Side-chain variants of a nanobody against a bacterial peptidase

The target is a bacterial peptidase, or possibly one domain of it: MIKTFKHKGLEKLFELDDRSGIQPKHAEKLLDILDRLHASSQVEDMRYPGSRLHQLKGDRKNEWSVKVSGNWRVTFQFEDGNAYVVDYEDYH

The starting binder is a nanobody (VHH): QLQLVESGGGLVQAGGSMRLSCAASGTGRMRVVGWHRQAPGKQRELVAKILFGLTDYDDSVKGRFTISRDNTKNTVYLQMNSLKVEDTAVYYCAASIGPRVPNYYWGQGTQVTVSS

Modelled complex:
Amino acid sequence: MIKTFKHKGLEKLFELDDRSGIQPKHAEKLLDILDRLHASSQVEDMRYPGSRLHQLKGDRKNEWSVKVSGNWRVTFQFEDGNAYVVDYEDYH
Amino acid sequence: QLQLVESGGGLVQAGGSMRLSCAASGTGRMRVVGWHRQAPGKQRELVAKILFGLTDYDDSVKGRFTISRDNTKNTVYLQMNSLKVEDTAVYYCAASIGPRVPNYYWGQGTQVTVSS
Repeated sequence: MIKTFKHKGLEKLFELDDRSGIQPKHAEKLLDILDRLHASSQVEDMRYPGSRLHQLKGDRKNEWSVKVSGNWRVTFQFEDGNAYVVDYEDYH
Repeated sequence: QLQLVESGGGLVQAGGSMRLSCAASGTGRMRVVGWHRQAPGKQRELVAKILFGLTDYDDSVKGRFTISRDNTKNTVYLQMNSLKVEDTAVYYCAASIGPRVPNYYWGQGTQVTVSS
């Protein structure tokens, strides 16, 4: 289950379908990602076709990333069936 | 706009089984889908809900009822086993756009009658 969000616009999207804090063109894909993450019991449940699931490196080695579109990613920590610090970011 | 149509209700003997279907059509997104029921003279109550495979059940139906979803057909099912007379009610499908948003869309209901 998702327990915490870092990105407030993403939290509003997930909880209320309030799209004011995210790019409108990503809304449907973000909802698909977030609903799957919320239902995940293990991080490998996020390894679906096109997800490009991978663990981040260095100071972010406790975080995982899945692709939204282009350079945009959803990142999260995953522990004991729960997701934390869920964020939505552009990889430069 | 999203429209929900329930089917599969009818008369069944106690101890029997029945499967209800909730088909969605139109535009809109089913994120949280639930089955509710209303017995005569009682308030409508949540029976089961599903969000992308995550399920939750009322204690009165745990182990007997199973909610499932077929995204390819945009359809949600309620498998009801070991039916009891007290399961007699009108069963409604409802959909919501988020886990904290009230249900937006309701079907018209399907009658389930369990005879002894």

The site is largely helical and rich in acidic residues. In the starting design, the binder's CDR1 forms salt bridges from Arg29 to target Glu28 and Asp32, and from Arg31 to target Asp35. In CDR2, Leu51 and Phe52 rest against that same aspartate, while CDR3 meets target Phe14, Glu15 and the loop residue Asp17. Numbering is sequential along each chain and follows no antibody scheme.

Every verdict on binding, like every structure, comes from prediction rather than measurement. Each step edits the incumbent, the best design so far, and is compared with it. All edits are to the binder.

1. The edits p.Leu51His in CDR2 and p.Ile97Pro in CDR3 are together favored by the calculation, and both enter the incumbent. His51 stays against target Asp35, adds a hydrogen bond to it that leucine cannot make, and reaches target Phe14. Pro97 meets target Asp17, as the isoleucine does. Elsewhere, binder Leu54 gains contact with target His38, and binder Arg100 gains a main-chain hydrogen bond with target Glu15. The histidine is a plausible source of the gain, but neither edit is isolated.

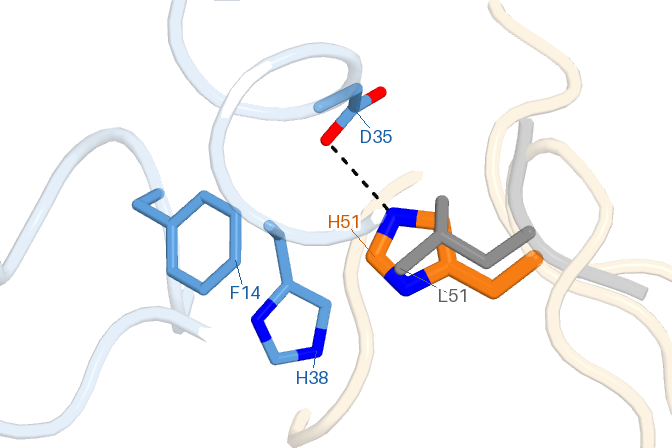
The edit p.Leu51His, with the old side chain in gray, the new one in orange, and target Phe14, Asp35 and His38 in blue. Each close-up shows one of several predicted models, with close polar atoms joined by dashes; the description keeps to bonds found in a majority of the models.

2. Pairing p.Arg31Leu in CDR1 with p.Leu54His in CDR2 is strongly disfavored. In the incumbent, Arg31 pairs with target Asp35, hydrogen-bonds to the backbone of target Phe14 and lies against target Leu31, while binder Leu54 covers target His38 and Ala39. The variant cannot be placed reliably on the target. Leucine lacks arginine's polar group, though either edit could be responsible.

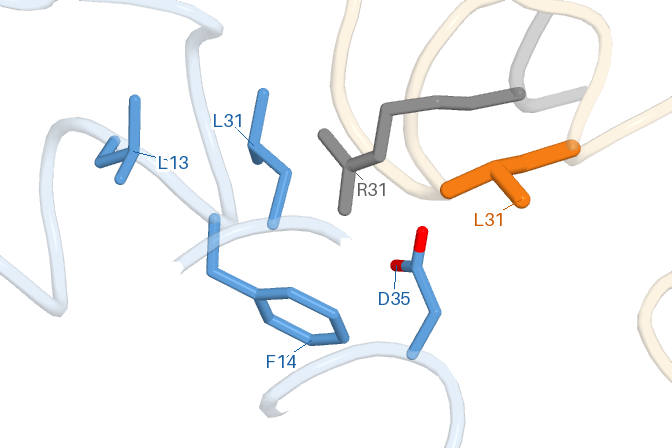
The edit p.Arg31Leu beside target Leu13, Phe14, Leu31 and Asp35.

3. The calculation disfavors p.Pro97Tyr in CDR3. Tyrosine still contacts target Asp17, but its large ring finds no new partner, and binder Leu54 loses touch with target Ala39. Proline's restricted backbone may help hold the loop in a useful shape.

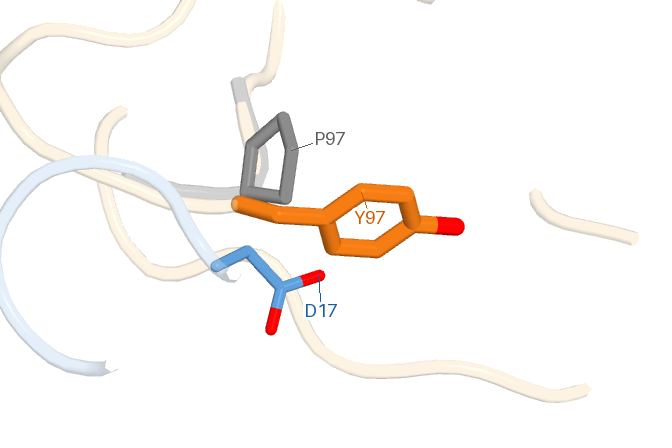
The edit p.Pro97Tyr next to target Asp17.

4. With p.His51Trp in CDR2, the result is about even, so the incumbent keeps histidine. Tryptophan preserves the contacts with target Phe14 and Asp35, including the hydrogen bond to the aspartate, and extends to target His38. Meanwhile, binder Pro99 parts from target Phe14. Both rings carry an NH donor, which may be why they serve similarly.

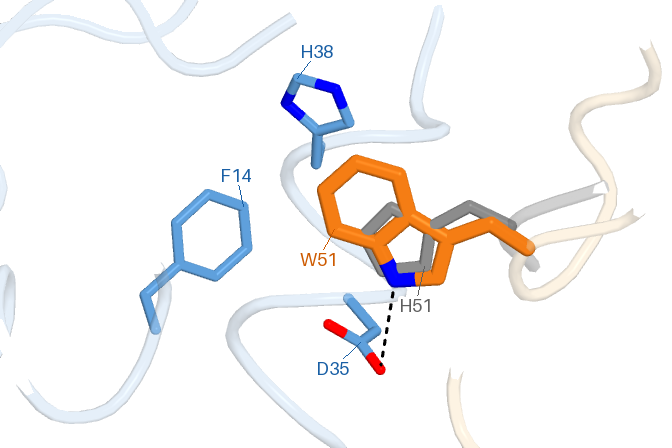
The edit p.His51Trp among target Phe14, Asp35 and His38.

5. The CDR1 edit p.Arg31Lys is heavily disfavored. No dependable bound arrangement emerges, even though the positive charge remains. Arginine's flat guanidinium group can donate hydrogen bonds in several directions, so it probably links target Asp35 and the backbone of target Phe14 in a way that lysine's amine cannot.

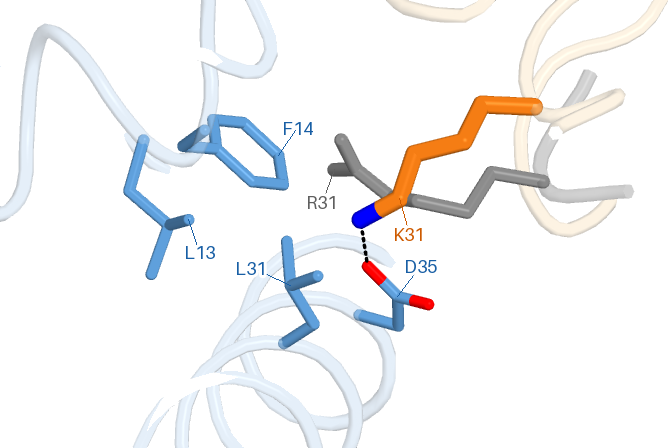
The edit p.Arg31Lys with target Leu13, Phe14, Leu31 and Asp35.

6. In CDR2, p.His51Gly is disfavored by a wide margin. Glycine removes the ring that sits against target Phe14 and hydrogen-bonds to target Asp35, and the binder's placement becomes uncertain. Since leucine, histidine and tryptophan all support a modelled complex, an unfilled space or a looser loop is a likely cause.

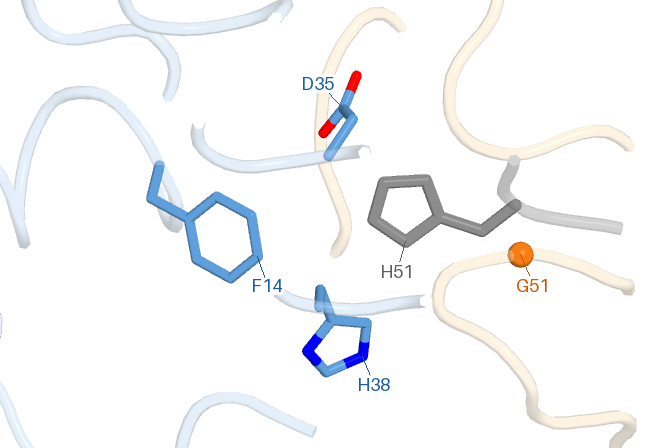
The edit p.His51Gly near target Phe14, Asp35 and His38.

7. The calculation strongly disfavors p.Leu54Gly in CDR2 combined with p.Val101Thr in CDR3. The first edit deletes the side chain covering target His38 and Ala39, and the second puts a hydroxyl where valine meets target Leu16. No trustworthy model of the complex results. Lost nonpolar contact is a reasonable explanation, but the cost cannot be divided between the edits.

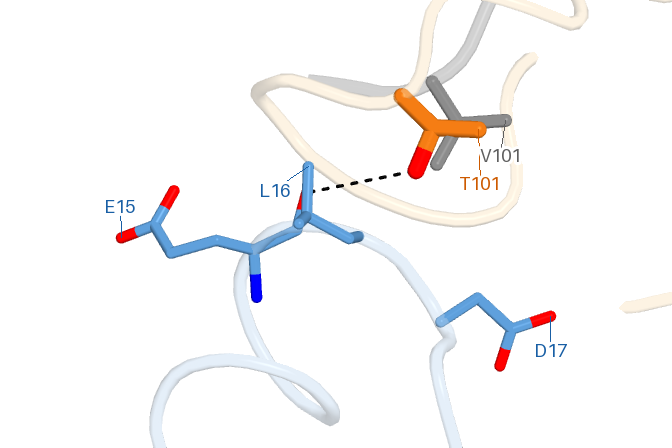
The edit p.Val101Thr alongside target Glu15, Leu16 and Asp17.

8. Introducing p.Arg29Ile in CDR1 is disfavored. Arginine forms salt bridges with target Glu28 and Asp32 and leans on target Leu31, whereas isoleucine only grazes target Asp17 and Arg19. A short, uncharged side chain appears poorly matched to this acidic stretch of helix.

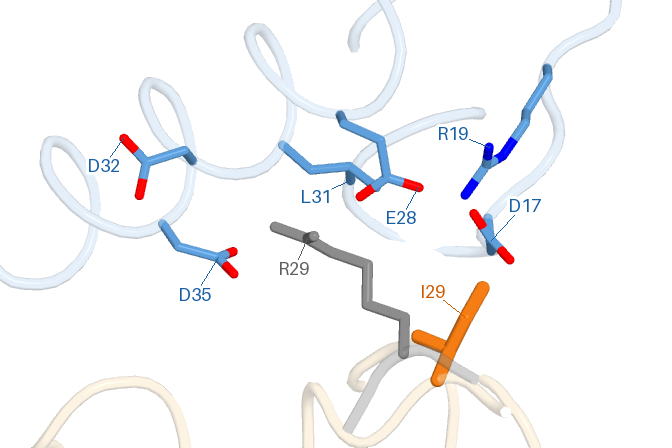
The edit p.Arg29Ile with target Asp17, Arg19, Glu28, Leu31 and Asp32.

9. At the same position, p.Arg29Asp is sharply disfavored. The prediction offers no reliable arrangement to inspect, but aspartate would bring negative charge toward target Glu28 and Asp32, the arginine's partners. Replacing attraction with repulsion could explain why it fares worse than the neutral isoleucine.

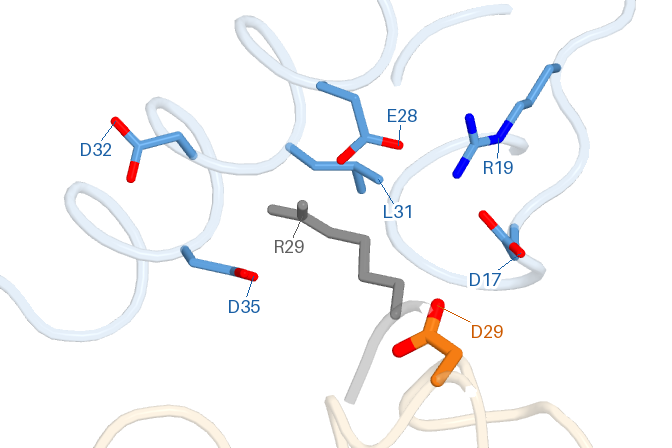
The edit p.Arg29Asp with target Glu28, Leu31, Asp32 and Asp35.

10. The CDR2 edit p.Leu54Ser is disfavored by the calculation. Leucine lies against target His38 and Ala39, while serine merely brushes the histidine. Farther away, binder Arg29 loses its salt bridge to target Asp32, and binder Pro99 leaves target Phe14. A small polar side chain seems unable to seat this part of the binder as well.

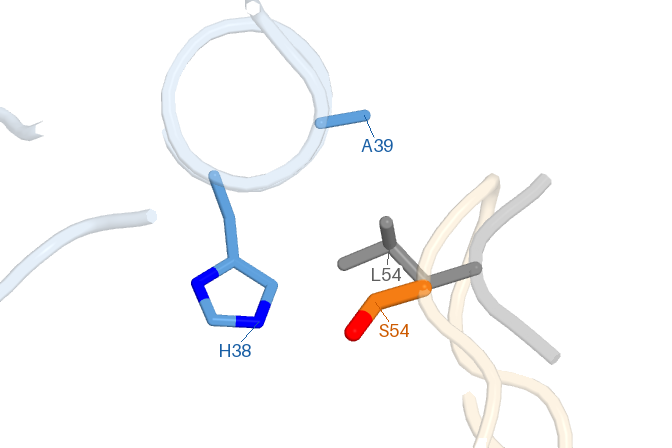
The edit p.Leu54Ser beside target His38 and Ala39.

11. In CDR3, p.Pro99Leu makes little difference, and the incumbent stands. Proline contacts target Phe14 and Glu15. Leucine keeps the phenylalanine contact and engages the glutamate through a hydrogen bond between the backbones. This suggests that another nonpolar side chain can stand in for the proline ring.

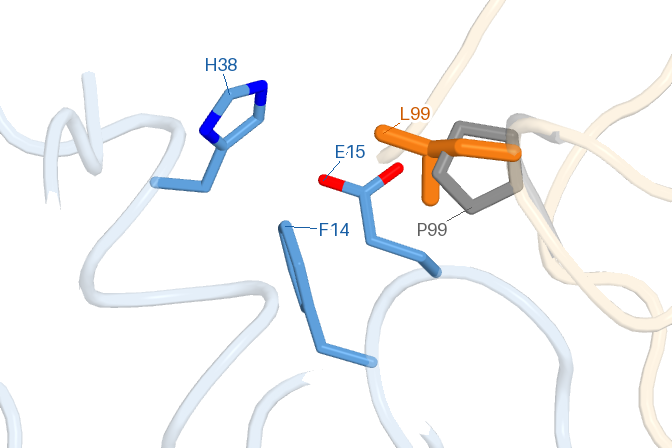
The edit p.Pro99Leu near target Phe14, Glu15 and His38.

12. The calculation disfavors p.Leu54Val in CDR2. Valine retains target His38 but gives up target Ala39, and binder Pro99 again separates from target Phe14. Nonpolar character alone is apparently insufficient here, and leucine's extra reach may matter.

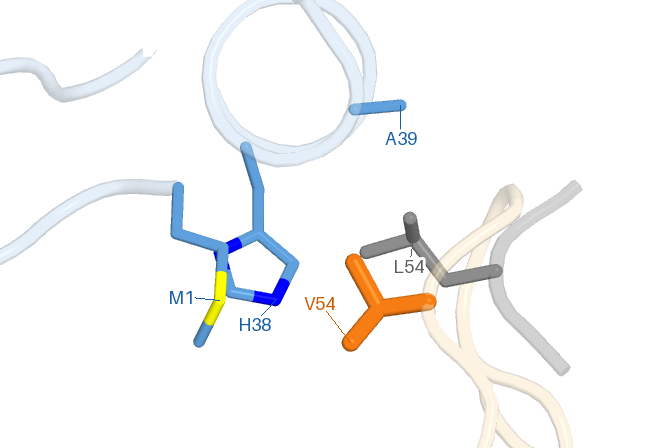
The edit p.Leu54Val with target Met1, His38 and Ala39.

13. Made together, the CDR2 edits p.His51Trp and p.Leu54Ser are disfavored. Trp51 keeps histidine's interactions with target Phe14 and Asp35 and adds target His38. Ser54 makes only glancing contact with target His38 and Ala39, and binder Pro99 loses target Phe14. Given steps 4 and 10, serine probably carries the cost, and the larger ring does not make up for it.

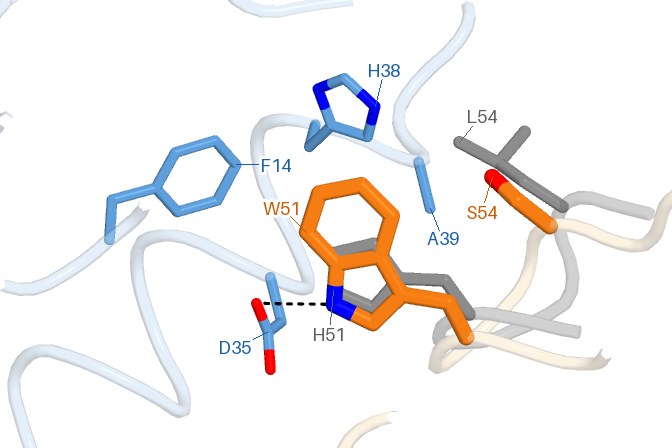
The edits p.His51Trp and p.Leu54Ser among target Phe14, Asp35, His38 and Ala39.

14. The CDR3 edit p.Pro99Asn is strongly disfavored. Proline's contacts with target Phe14 and Glu15 give way to a complex too uncertain to interpret. Because leucine is tolerated, loss of the proline ring is unlikely to be the whole reason. A polar amide may be a poor neighbor for the target's phenylalanine.

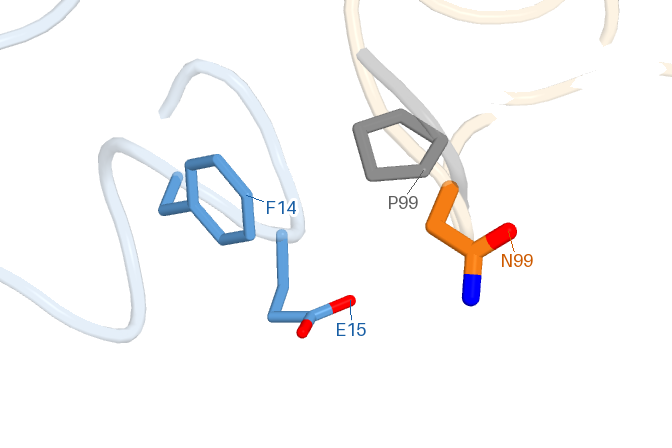
The edit p.Pro99Asn next to target Phe14 and Glu15.

15. The CDR3 edit p.Arg100Gly is favored and joins the incumbent. Arginine lies along target Glu15 and forms a salt bridge with it. Glycine gives up both interactions, keeps the hydrogen bond between the backbones, and adds another from its own backbone to that glutamate. Its flexibility may let the loop fit more closely, outweighing a salt bridge that perhaps contributes little.

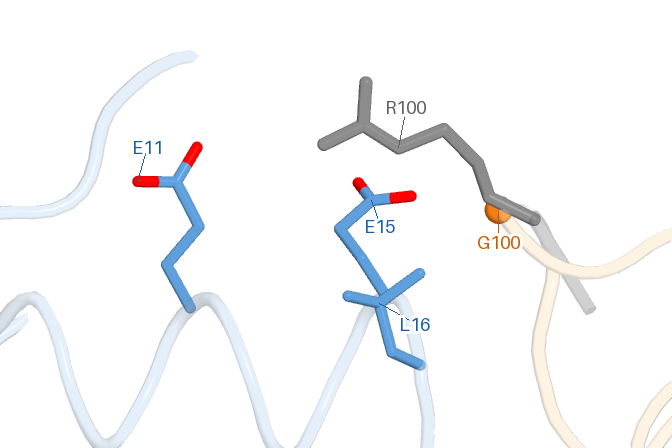
The edit p.Arg100Gly alongside target Glu11, Glu15 and Leu16.

16. In CDR2, the calculation disfavors p.Phe52Glu. Phenylalanine spreads across target Asp35, Arg36 and Ala39. Glutamate keeps the aspartate and alanine contacts, loses the arginine, and sets its negative charge close to that of target Asp35. Repulsion and the loss of a broad aromatic surface probably both contribute.

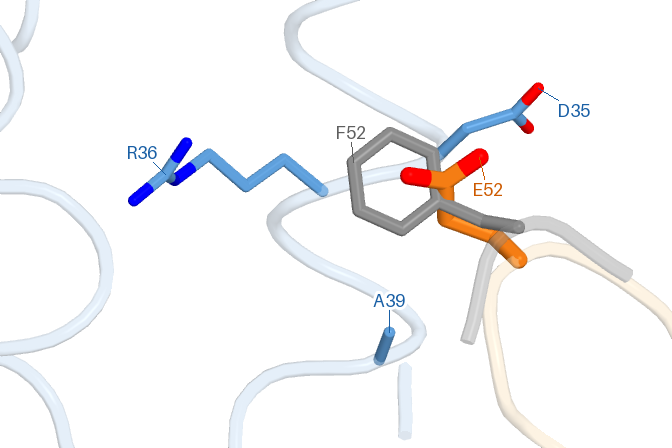
The edit p.Phe52Glu near target Asp35, Arg36 and Ala39.

17. The calculation favors p.Gly53Thr in CDR2, and the edit is carried forward. Glycine has no persistent contact with the target, and threonine only skims target Ala39. So light a touch does not explain the gain.

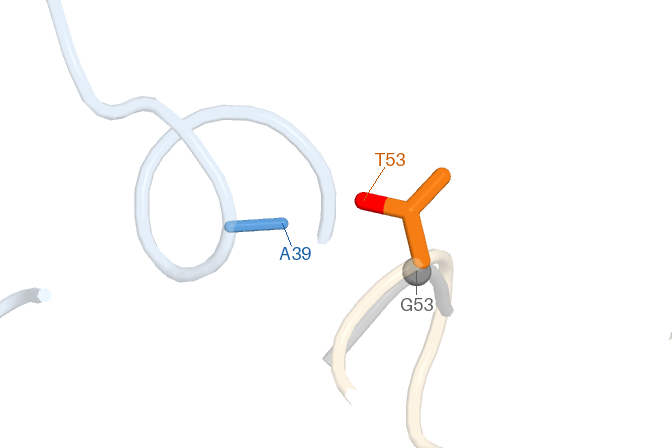
The edit p.Gly53Thr beside target Ala39.

The best design of the series carries p.Leu51His, p.Gly53Thr, p.Ile97Pro and p.Arg100Gly. It is strongly favored over the start, and its interface is predicted with confidence.

Its sequence is: QLQLVESGGGLVQAGGSMRLSCAASGTGRMRVVGWHRQAPGKQRELVAKIHFTLTDYDDSVKGRFTISRDNTKNTVYLQMNSLKVEDTAVYYCAASPGPGVPNYYWGQGTQVTVSS

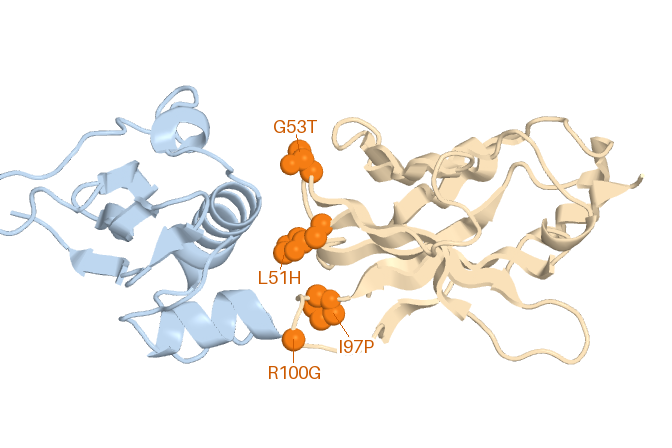
The whole final complex, with the target in pale blue, the binder in pale orange, and side chains that differ from the start as orange spheres.

Against this target, the predictions favor arginines in CDR1 facing the acidic helix: binder Arg29 for target Glu28 and Asp32, and binder Arg31 for target Asp35 and the Phe14 backbone. At position 31, positive charge alone appears insufficient.

In CDR2, they favor a hydrogen-bonding ring at position 51, histidine or tryptophan, against target Phe14 and Asp35. Binder Phe52 and Leu54 supply nonpolar bulk around target Arg36, His38 and Ala39, and threonine is preferred to glycine between them.

In CDR3, the preference is for proline over tyrosine at position 97, proline or leucine at 99 beside target Phe14, and glycine at 100, where the backbone engages target Glu15. Binder Val101 contacts target Leu16, though it is never edited alone.

For predicted binding, the changes to avoid are replacing either CDR1 arginine, putting an acidic side chain at binder position 29 or 52, stripping the side chain from 51, shortening it at 54, and placing a polar amide at 99.